# Shaping a minibinder against an ArsR family regulator

The starting design is a 65-residue minibinder whose two helices lie against a mostly helical surface of its target, an ArsR family transcriptional regulator from Microbacteriaceae.

Target sequence: MEIAESGNKAYVSASASFSALADPVRIRILERLRGADATVSDLAGDLGVSLPSMSKHLNVLQKAGFVTRHVEAQTRRCSLDPDGFARLAEWSRRFESLWMGRLDRLDAVLRAEDEDAGA

Starting design: SIISELKFPKSFLKAQIALLKRAKDFLSSSKSEKSKKAAKIVEKEIKRQKKFLKKVEYLLEKLES

A model of the two together, with the target as the first chain:
Amino acid sequence: MEIAESGNKAYVSASASFSALADPVRIRILERLRGADATVSDLAGDLGVSLPSMSKHLNVLQKAGFVTRHVEAQTRRCSLDPDGFARLAEWSRRFESLWMGRLDRLDAVLRAEDEDAGA
Amino acid sequence: SIISELKFPKSFLKAQIALLKRAKDFLSSSKSEKSKKAAKIVEKEIKRQKKFLKKVEYLLEKLES
């Protein structure tokens, strides 16, 4: 009964990463954290967003791996997590690998047709 | 059709490159070694995706002409 915990806890899909960054408010959160770490209260005040709404945005960003939270001097602070951006880059490589072989084959066919037409 | 199959990768790559460029900007303002490493990974991938996009665009132009 204790087996199994989930591989799902560690799983962060590239689709979730893309979706997390599609919201303009979440982009503003990341821009604000680029300058300095901040509390949820600081972020809510700076962006003019309610505390409940800010907490929901930060949960999405944290689950996607773009933000971490940590306790420092009894204050909970949010920071950018660069690892989420590296995972986004990994997703783009997976997309490329799905298509590259097919595109290379098509390219070779079209180049051969151009050479025949030019001759 | 092959033309319709190529339109999805084209629009997806454009959106993906725009997102990667924003990610690079976020990472470049940080002094941490972790952010510097991530920025290099992201920059390398932007270059790869731009080459890939150019290939998709070339094939679409050939097929649509």

The binder's first helix covers hydrophobic target residues, including Phe18, Leu30, Phe85 and Phe95. Its second follows the target from Pro82 to Asp114, mixing nonpolar contacts with salt bridges. Every structure and outcome here is a computed prediction, not a laboratory measurement.

Each trial alters the current lead, the best binder design so far.

## Trial 1

Does lysine in place of Arg48 make a stronger binder or a weaker one? Neither: predicted binding is about the same, and arginine stays. On the second helix, Arg48 forms a salt bridge with the target's Glu96, whereas lysine only grazes its Arg93. That bridge seems to contribute little.

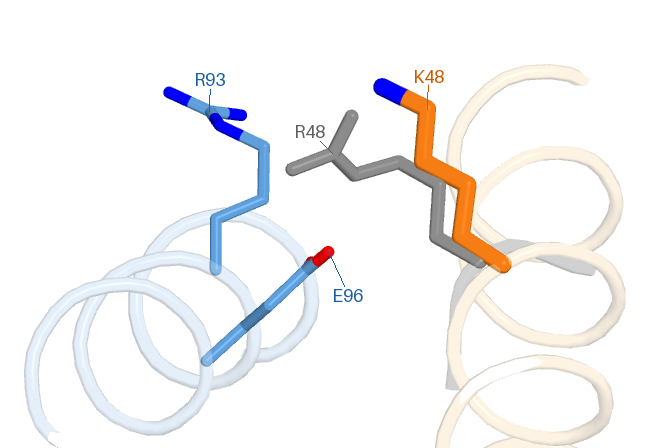
Lysine (orange) in place of Arg48 (gray), with the target's Arg93 and Glu96 in blue. In every panel, a dashed line is a polar contact in that particular model; the text goes by what most predictions agree on, which may be fewer bonds.

## Trial 2

Is phenylalanine in place of Leu20 worth synthesizing for tighter binding? Likely so: it is predicted to bind better and becomes the current lead. Both side chains reach from the first helix to the target's Leu88 and Ala89. The larger ring may fill that space better, although the binder's Leu13, Gln16 and Leu19 lose contacts.

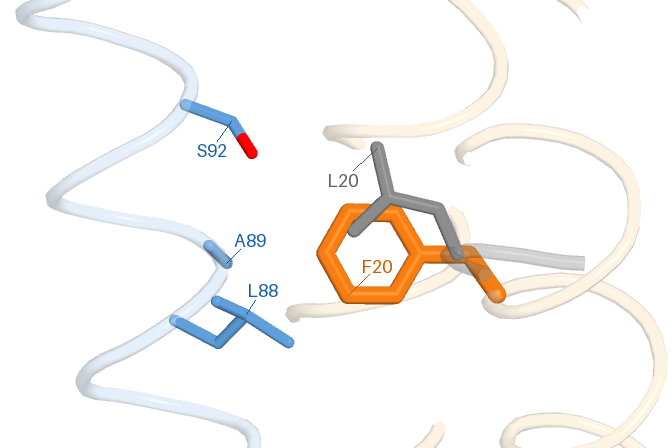
Phenylalanine in place of Leu20, beside target residues Leu88, Ala89 and Ser92.

## Trial 3

Would leucine in place of Glu45 be preferred over the current lead? No, neither is expected to bind better, so glutamate remains. Leucine keeps the contacts with the target's Ala89 and Ser92 and removes a negative charge near its Glu96. Relieving that repulsion is apparently not enough.

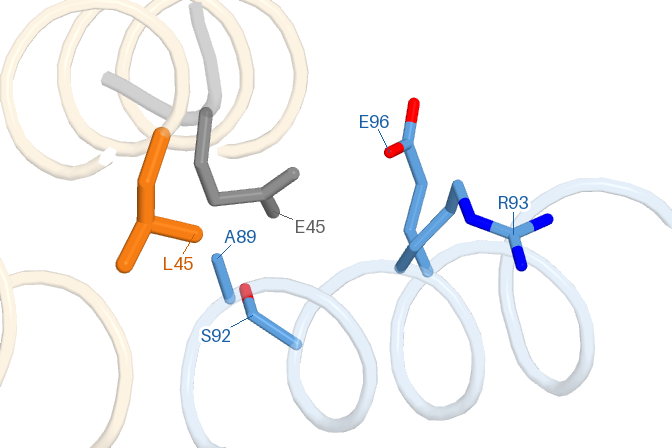
Leucine in place of Glu45, with the target's Ala89, Ser92, Arg93 and Glu96.

## Trial 4

Does aspartate in place of Phe26 strengthen binding or weaken it? Predicted binding is far weaker, and the substitution is dropped. Late in the first helix, Phe26 nestles among the target's Leu30, Glu31, Arg34, Leu80 and Phe85. The variant cannot be placed reliably, but a short, charged side chain probably suits this largely oily patch poorly.

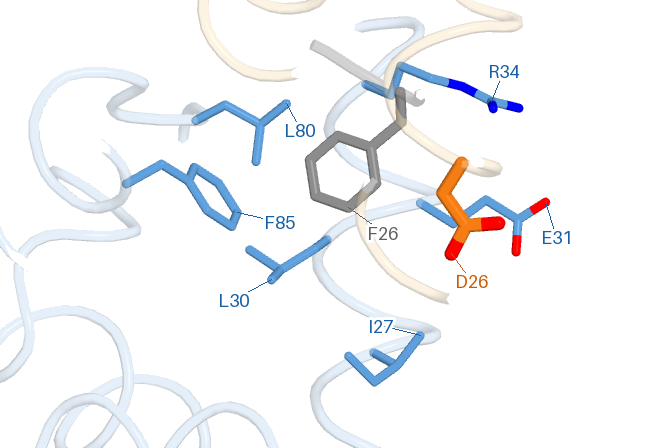
Aspartate in place of Phe26, with the target's Leu30, Glu31, Arg34, Leu80 and Phe85.

## Trial 5

Is a design with leucine in place of Phe52 and arginine in place of Lys62 worth making? Probably, since modelled binding improves, and both are carried forward. Leu52 gives up the target's Phe95 but still meets its Glu96, Trp99, Met100 and Leu103. Arg62 keeps the salt bridge to the target's Asp114 and also leans on its Leu110. The second helix may fit more snugly, but neither substitution can be credited alone.

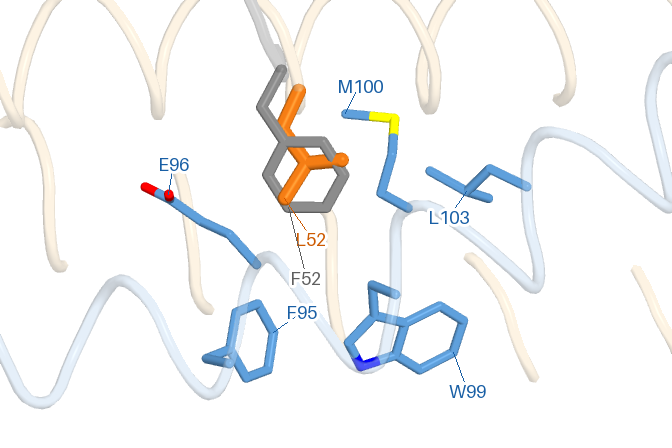
Leucine in place of Phe52, among target residues Phe95, Glu96, Trp99, Met100 and Leu103.

## Trial 6

Would glutamate in place of Ser4 engage the target better? No, the prediction is essentially unchanged, and serine stays. Neither side chain makes lasting contact with the target from this early part of the first helix, which probably explains the tolerance.

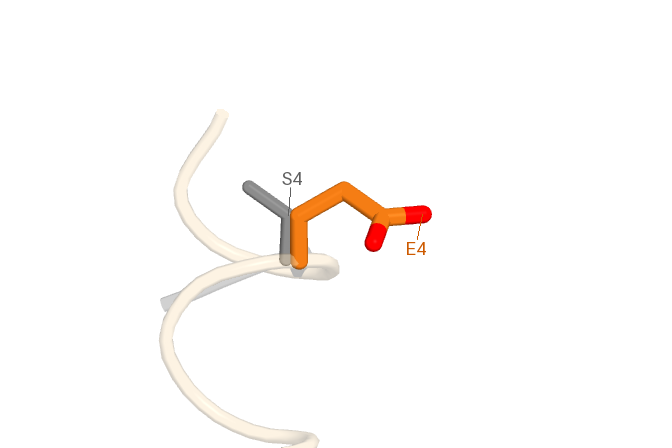
Glutamate in place of Ser4, with no target residue near enough to show.

## Trial 7

Is the binder stronger or weaker with arginine in place of Leu59? It is predicted to be much weaker, so leucine is kept. Near the end of the second helix, Leu59 rests against the target's Leu103, Leu106 and Asp107. No dependable arrangement emerges for the variant. Crowding a charge between leucines plausibly costs more than the nearby aspartate could repay.

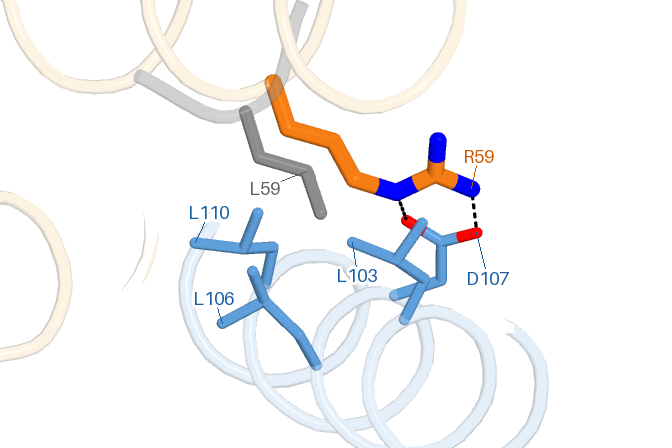
Arginine in place of Leu59, with the target's Leu103, Leu106, Asp107 and Leu110.

## Trial 8

Does methionine in place of Gln49 merit synthesis? Probably not: computed binding looks unchanged, and the current lead stands. Glutamine lies against the target's Glu96, while methionine merely brushes that residue and Ser92. These polar neighbors seem to offer a hydrophobic side chain little.

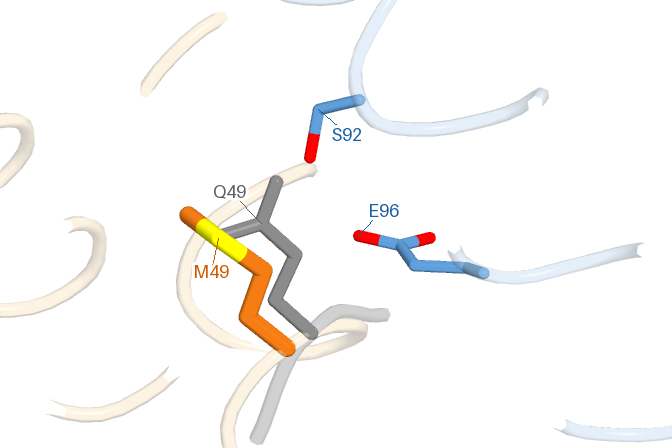
Methionine in place of Gln49, near the target's Ser92 and Glu96.

## Trial 9

Would glutamine in place of Glu45 be preferred? Yes, it is predicted to bind better and joins the current lead. Glutamine retains the target's Ala89 and Ser92, reaches its Arg93, and hydrogen-bonds to the Ser92 backbone. Leucine also removed the charge near the target's Glu96, without benefit, so the new hydrogen bond may be the difference. The gain comes even though the binder's Arg48 loses its salt bridge.

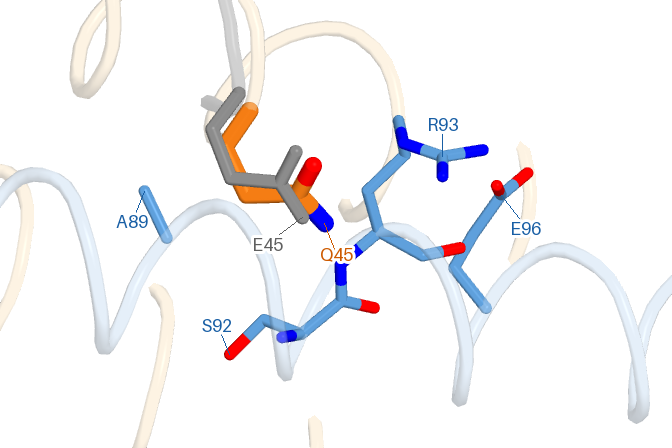
Glutamine in place of Glu45, beside target residues Ala89, Ser92, Arg93 and Glu96.

## Trial 10

Do glutamate in place of Leu6, isoleucine in place of Pro9 and methionine in place of Leu19 give a stronger binder or a weaker one? A far weaker one is predicted, and none is kept.

Leu6 skims the target's Trp99, Leu103 and Leu106, whereas glutamate touches Leu106 and pairs with the target's Arg102. Ile9 meets the target's Trp99 as proline did, and Met19 adds the target's Leu88 to its contacts. The binder's Phe12 loses the target's Phe95, and Gln45 trades its backbone hydrogen bond for one to the target's Glu96. These mixed changes neither explain so large a drop nor single out a cause.

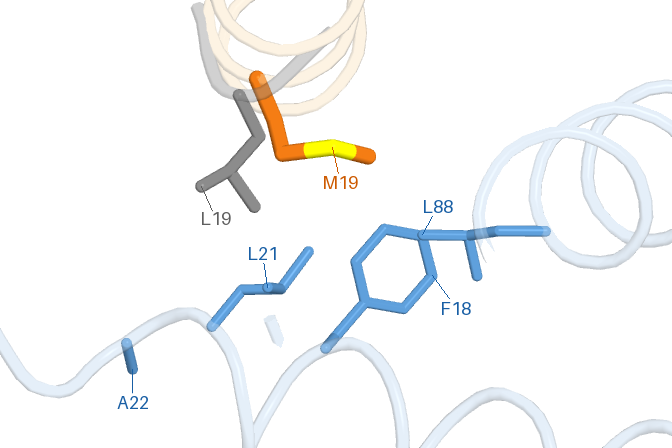
Methionine in place of Leu19, with the target's Phe18, Leu21, Ala22 and Leu88.

## Trial 11

Is isoleucine in place of Leu13 worth making for a tighter grip? Likely yes: modelled binding improves, and it is adopted. Leucine has no consistent partner in the current lead, but isoleucine reaches the target's Phe95. The binder's Leu52 also regains that ring, and its Gln45 and Gln49 gain hydrogen bonds to the target's Ser92. Branching nearer the backbone may help both helices settle.

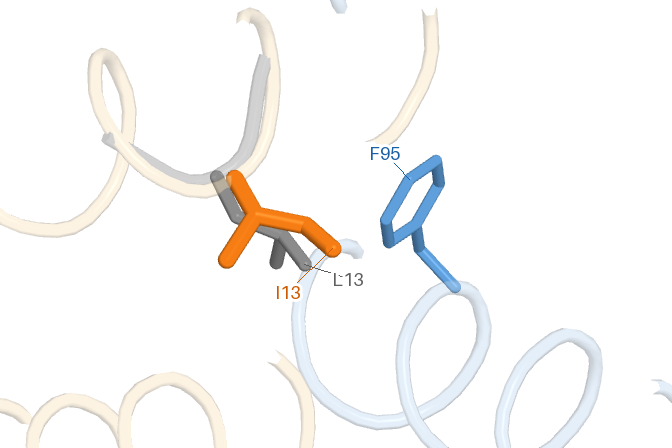
Isoleucine in place of Leu13, next to the target's Phe95.

## Trial 12

Would arginine in place of Lys55 be the better choice? No, the two are expected to bind alike, and the current lead is unchanged. Both form salt bridges with the target's Asp104 and Asp107 and lie along its Met100 and Leu103. Either long, positive side chain appears to serve.

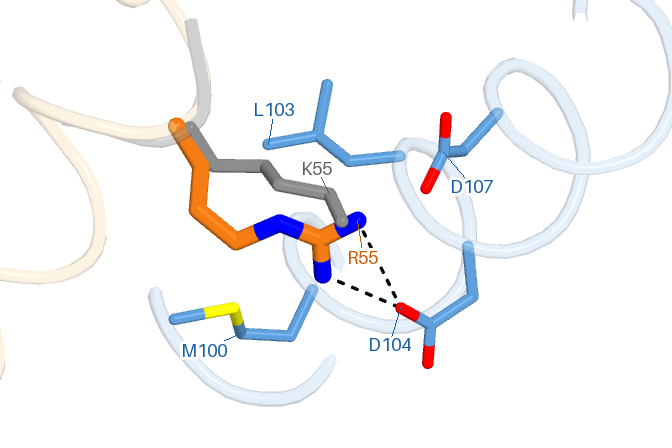
Arginine in place of Lys55, with the target's Met100, Leu103, Asp104 and Asp107.

## Trial 13

Does leucine in place of Gln49 tighten binding or loosen it? Neither, by prediction, so glutamine remains. Leucine forfeits the hydrogen bonds to the target's Ser92 and makes only glancing contact with it and Glu96. Those bonds from position 49 seem dispensable.

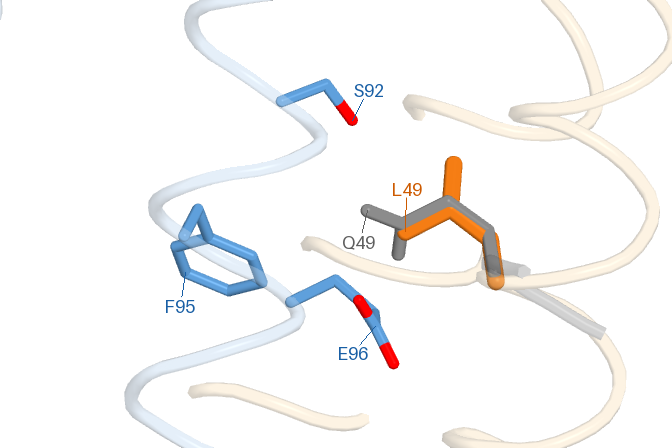
Leucine in place of Gln49, near target residues Ser92, Phe95 and Glu96.

## Trial 14

Is it worth combining glycine in place of Leu19, isoleucine in place of Phe26 and arginine in place of Lys55? Probably so: predicted binding is better, and all three enter the current lead.

Gly19 lets go of the target's Phe18 and scarcely reaches its Leu21. Ile26 keeps the target's Leu30 and Leu80, exchanging Glu31 and Phe85 for Ile27, while Arg55 preserves lysine's salt bridges. The binder's Phe8 and Phe12 newly meet the target's Tyr11, and Phe12 also reaches the target's Ser15. Arginine alone was neutral, so the smaller residues may let the first helix reseat, though their separate effects are unknown.

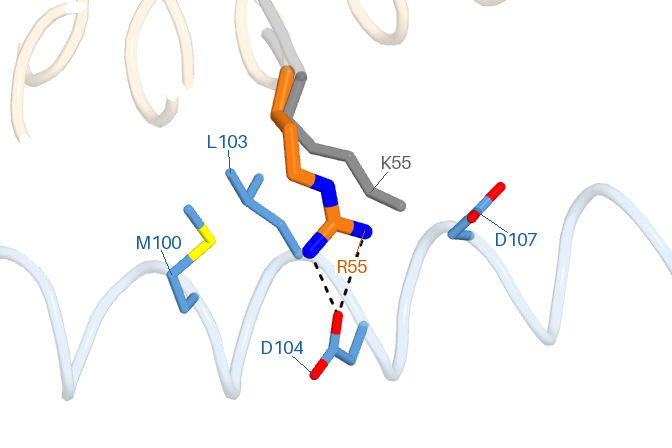
Arginine in place of Lys55, beside target residues Met100, Leu103, Asp104 and Asp107.

## Trial 15

Would glutamate in place of Gln49 be favored over the current lead? No, computed binding is about equal, and it is not adopted. Glutamate only grazes the target's Ser92 and Glu96, losing glutamine's hydrogen bonds to the serine. As with methionine and leucine, the identity of this residue seems to matter little.

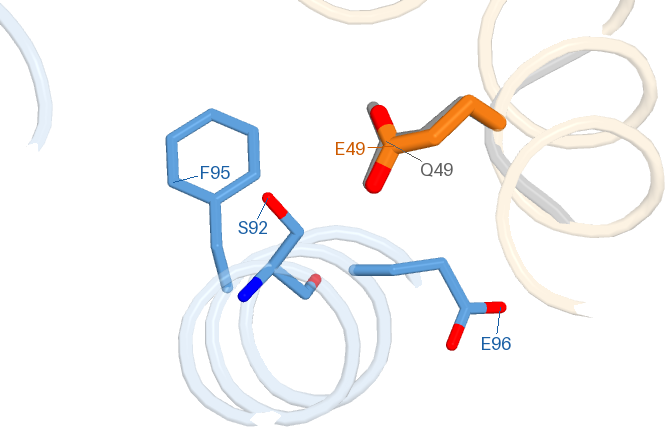
Glutamate in place of Gln49, with the target's Ser92, Phe95 and Glu96.

## Trial 16

Does phenylalanine in place of Leu63 yield a stronger binder or a weaker one? Neither is predicted, and leucine stays. At the second helix's tip, leucine touches the target's Leu110, and the ring adds its Leu106. The binder's Leu59 meanwhile loses the target's Asp107, perhaps offsetting any gain.

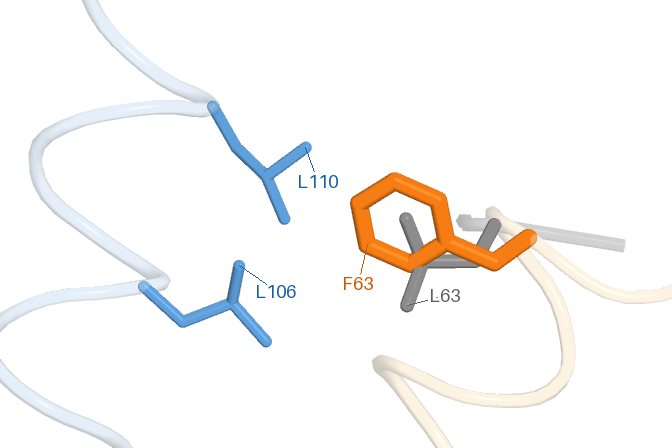
Phenylalanine in place of Leu63, beside the target's Leu106 and Leu110.

## What this target wants

The best design comes from trial 14 and is predicted to bind far better than the start, with a confidently modelled interface. It carries Ile13, Gly19, Phe20, Ile26, Gln45, Leu52, Arg55 and Arg62.

Final design: SIISELKFPKSFIKAQIAGFKRAKDILSSSKSEKSKKAAKIVEKQIKRQKKLLKRVEYLLERLES

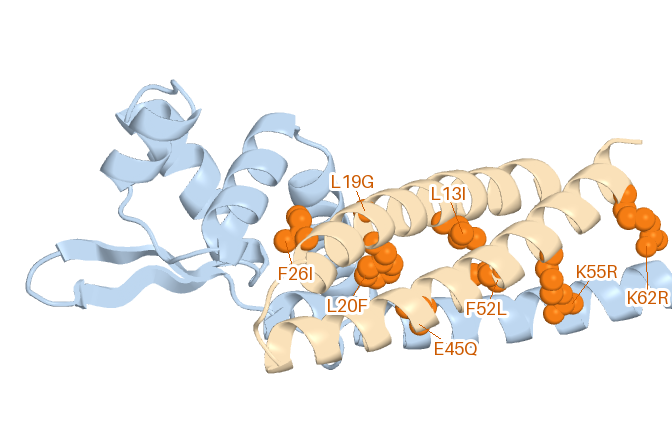
The final complex, with the target pale blue, the binder pale orange and side chains that differ from the start as orange spheres.

On the binder's first helix, the predictions favor hydrophobic side chains: isoleucine at 13 against the target's Phe95, an aromatic ring at 20 over its Leu88 and Ala89, and a nonpolar residue at 26 beside its Leu30 and Leu80. The binder's Phe12, never varied, sits among the target's aromatic rings.

On the second helix, they favor a neutral hydrogen-bond donor at 45 facing the target's Ser92, and leucines at 52 and 59 along the target's stretch from Phe95 to Leu106. Positive residues at 55 and 62 pair with the target's Asp104, Asp107 and Asp114. The substitutions at 19, 26, 52, 55 and 62 show gains only as parts of combinations.

Binder positions 4, 48, 49 and 63 tolerate the alternatives tried without benefit. The predictions most strongly disfavor aspartate at 26, arginine at 59 and the combined change at 6, 9 and 19, which suggests keeping charge out of the hydrophobic patches.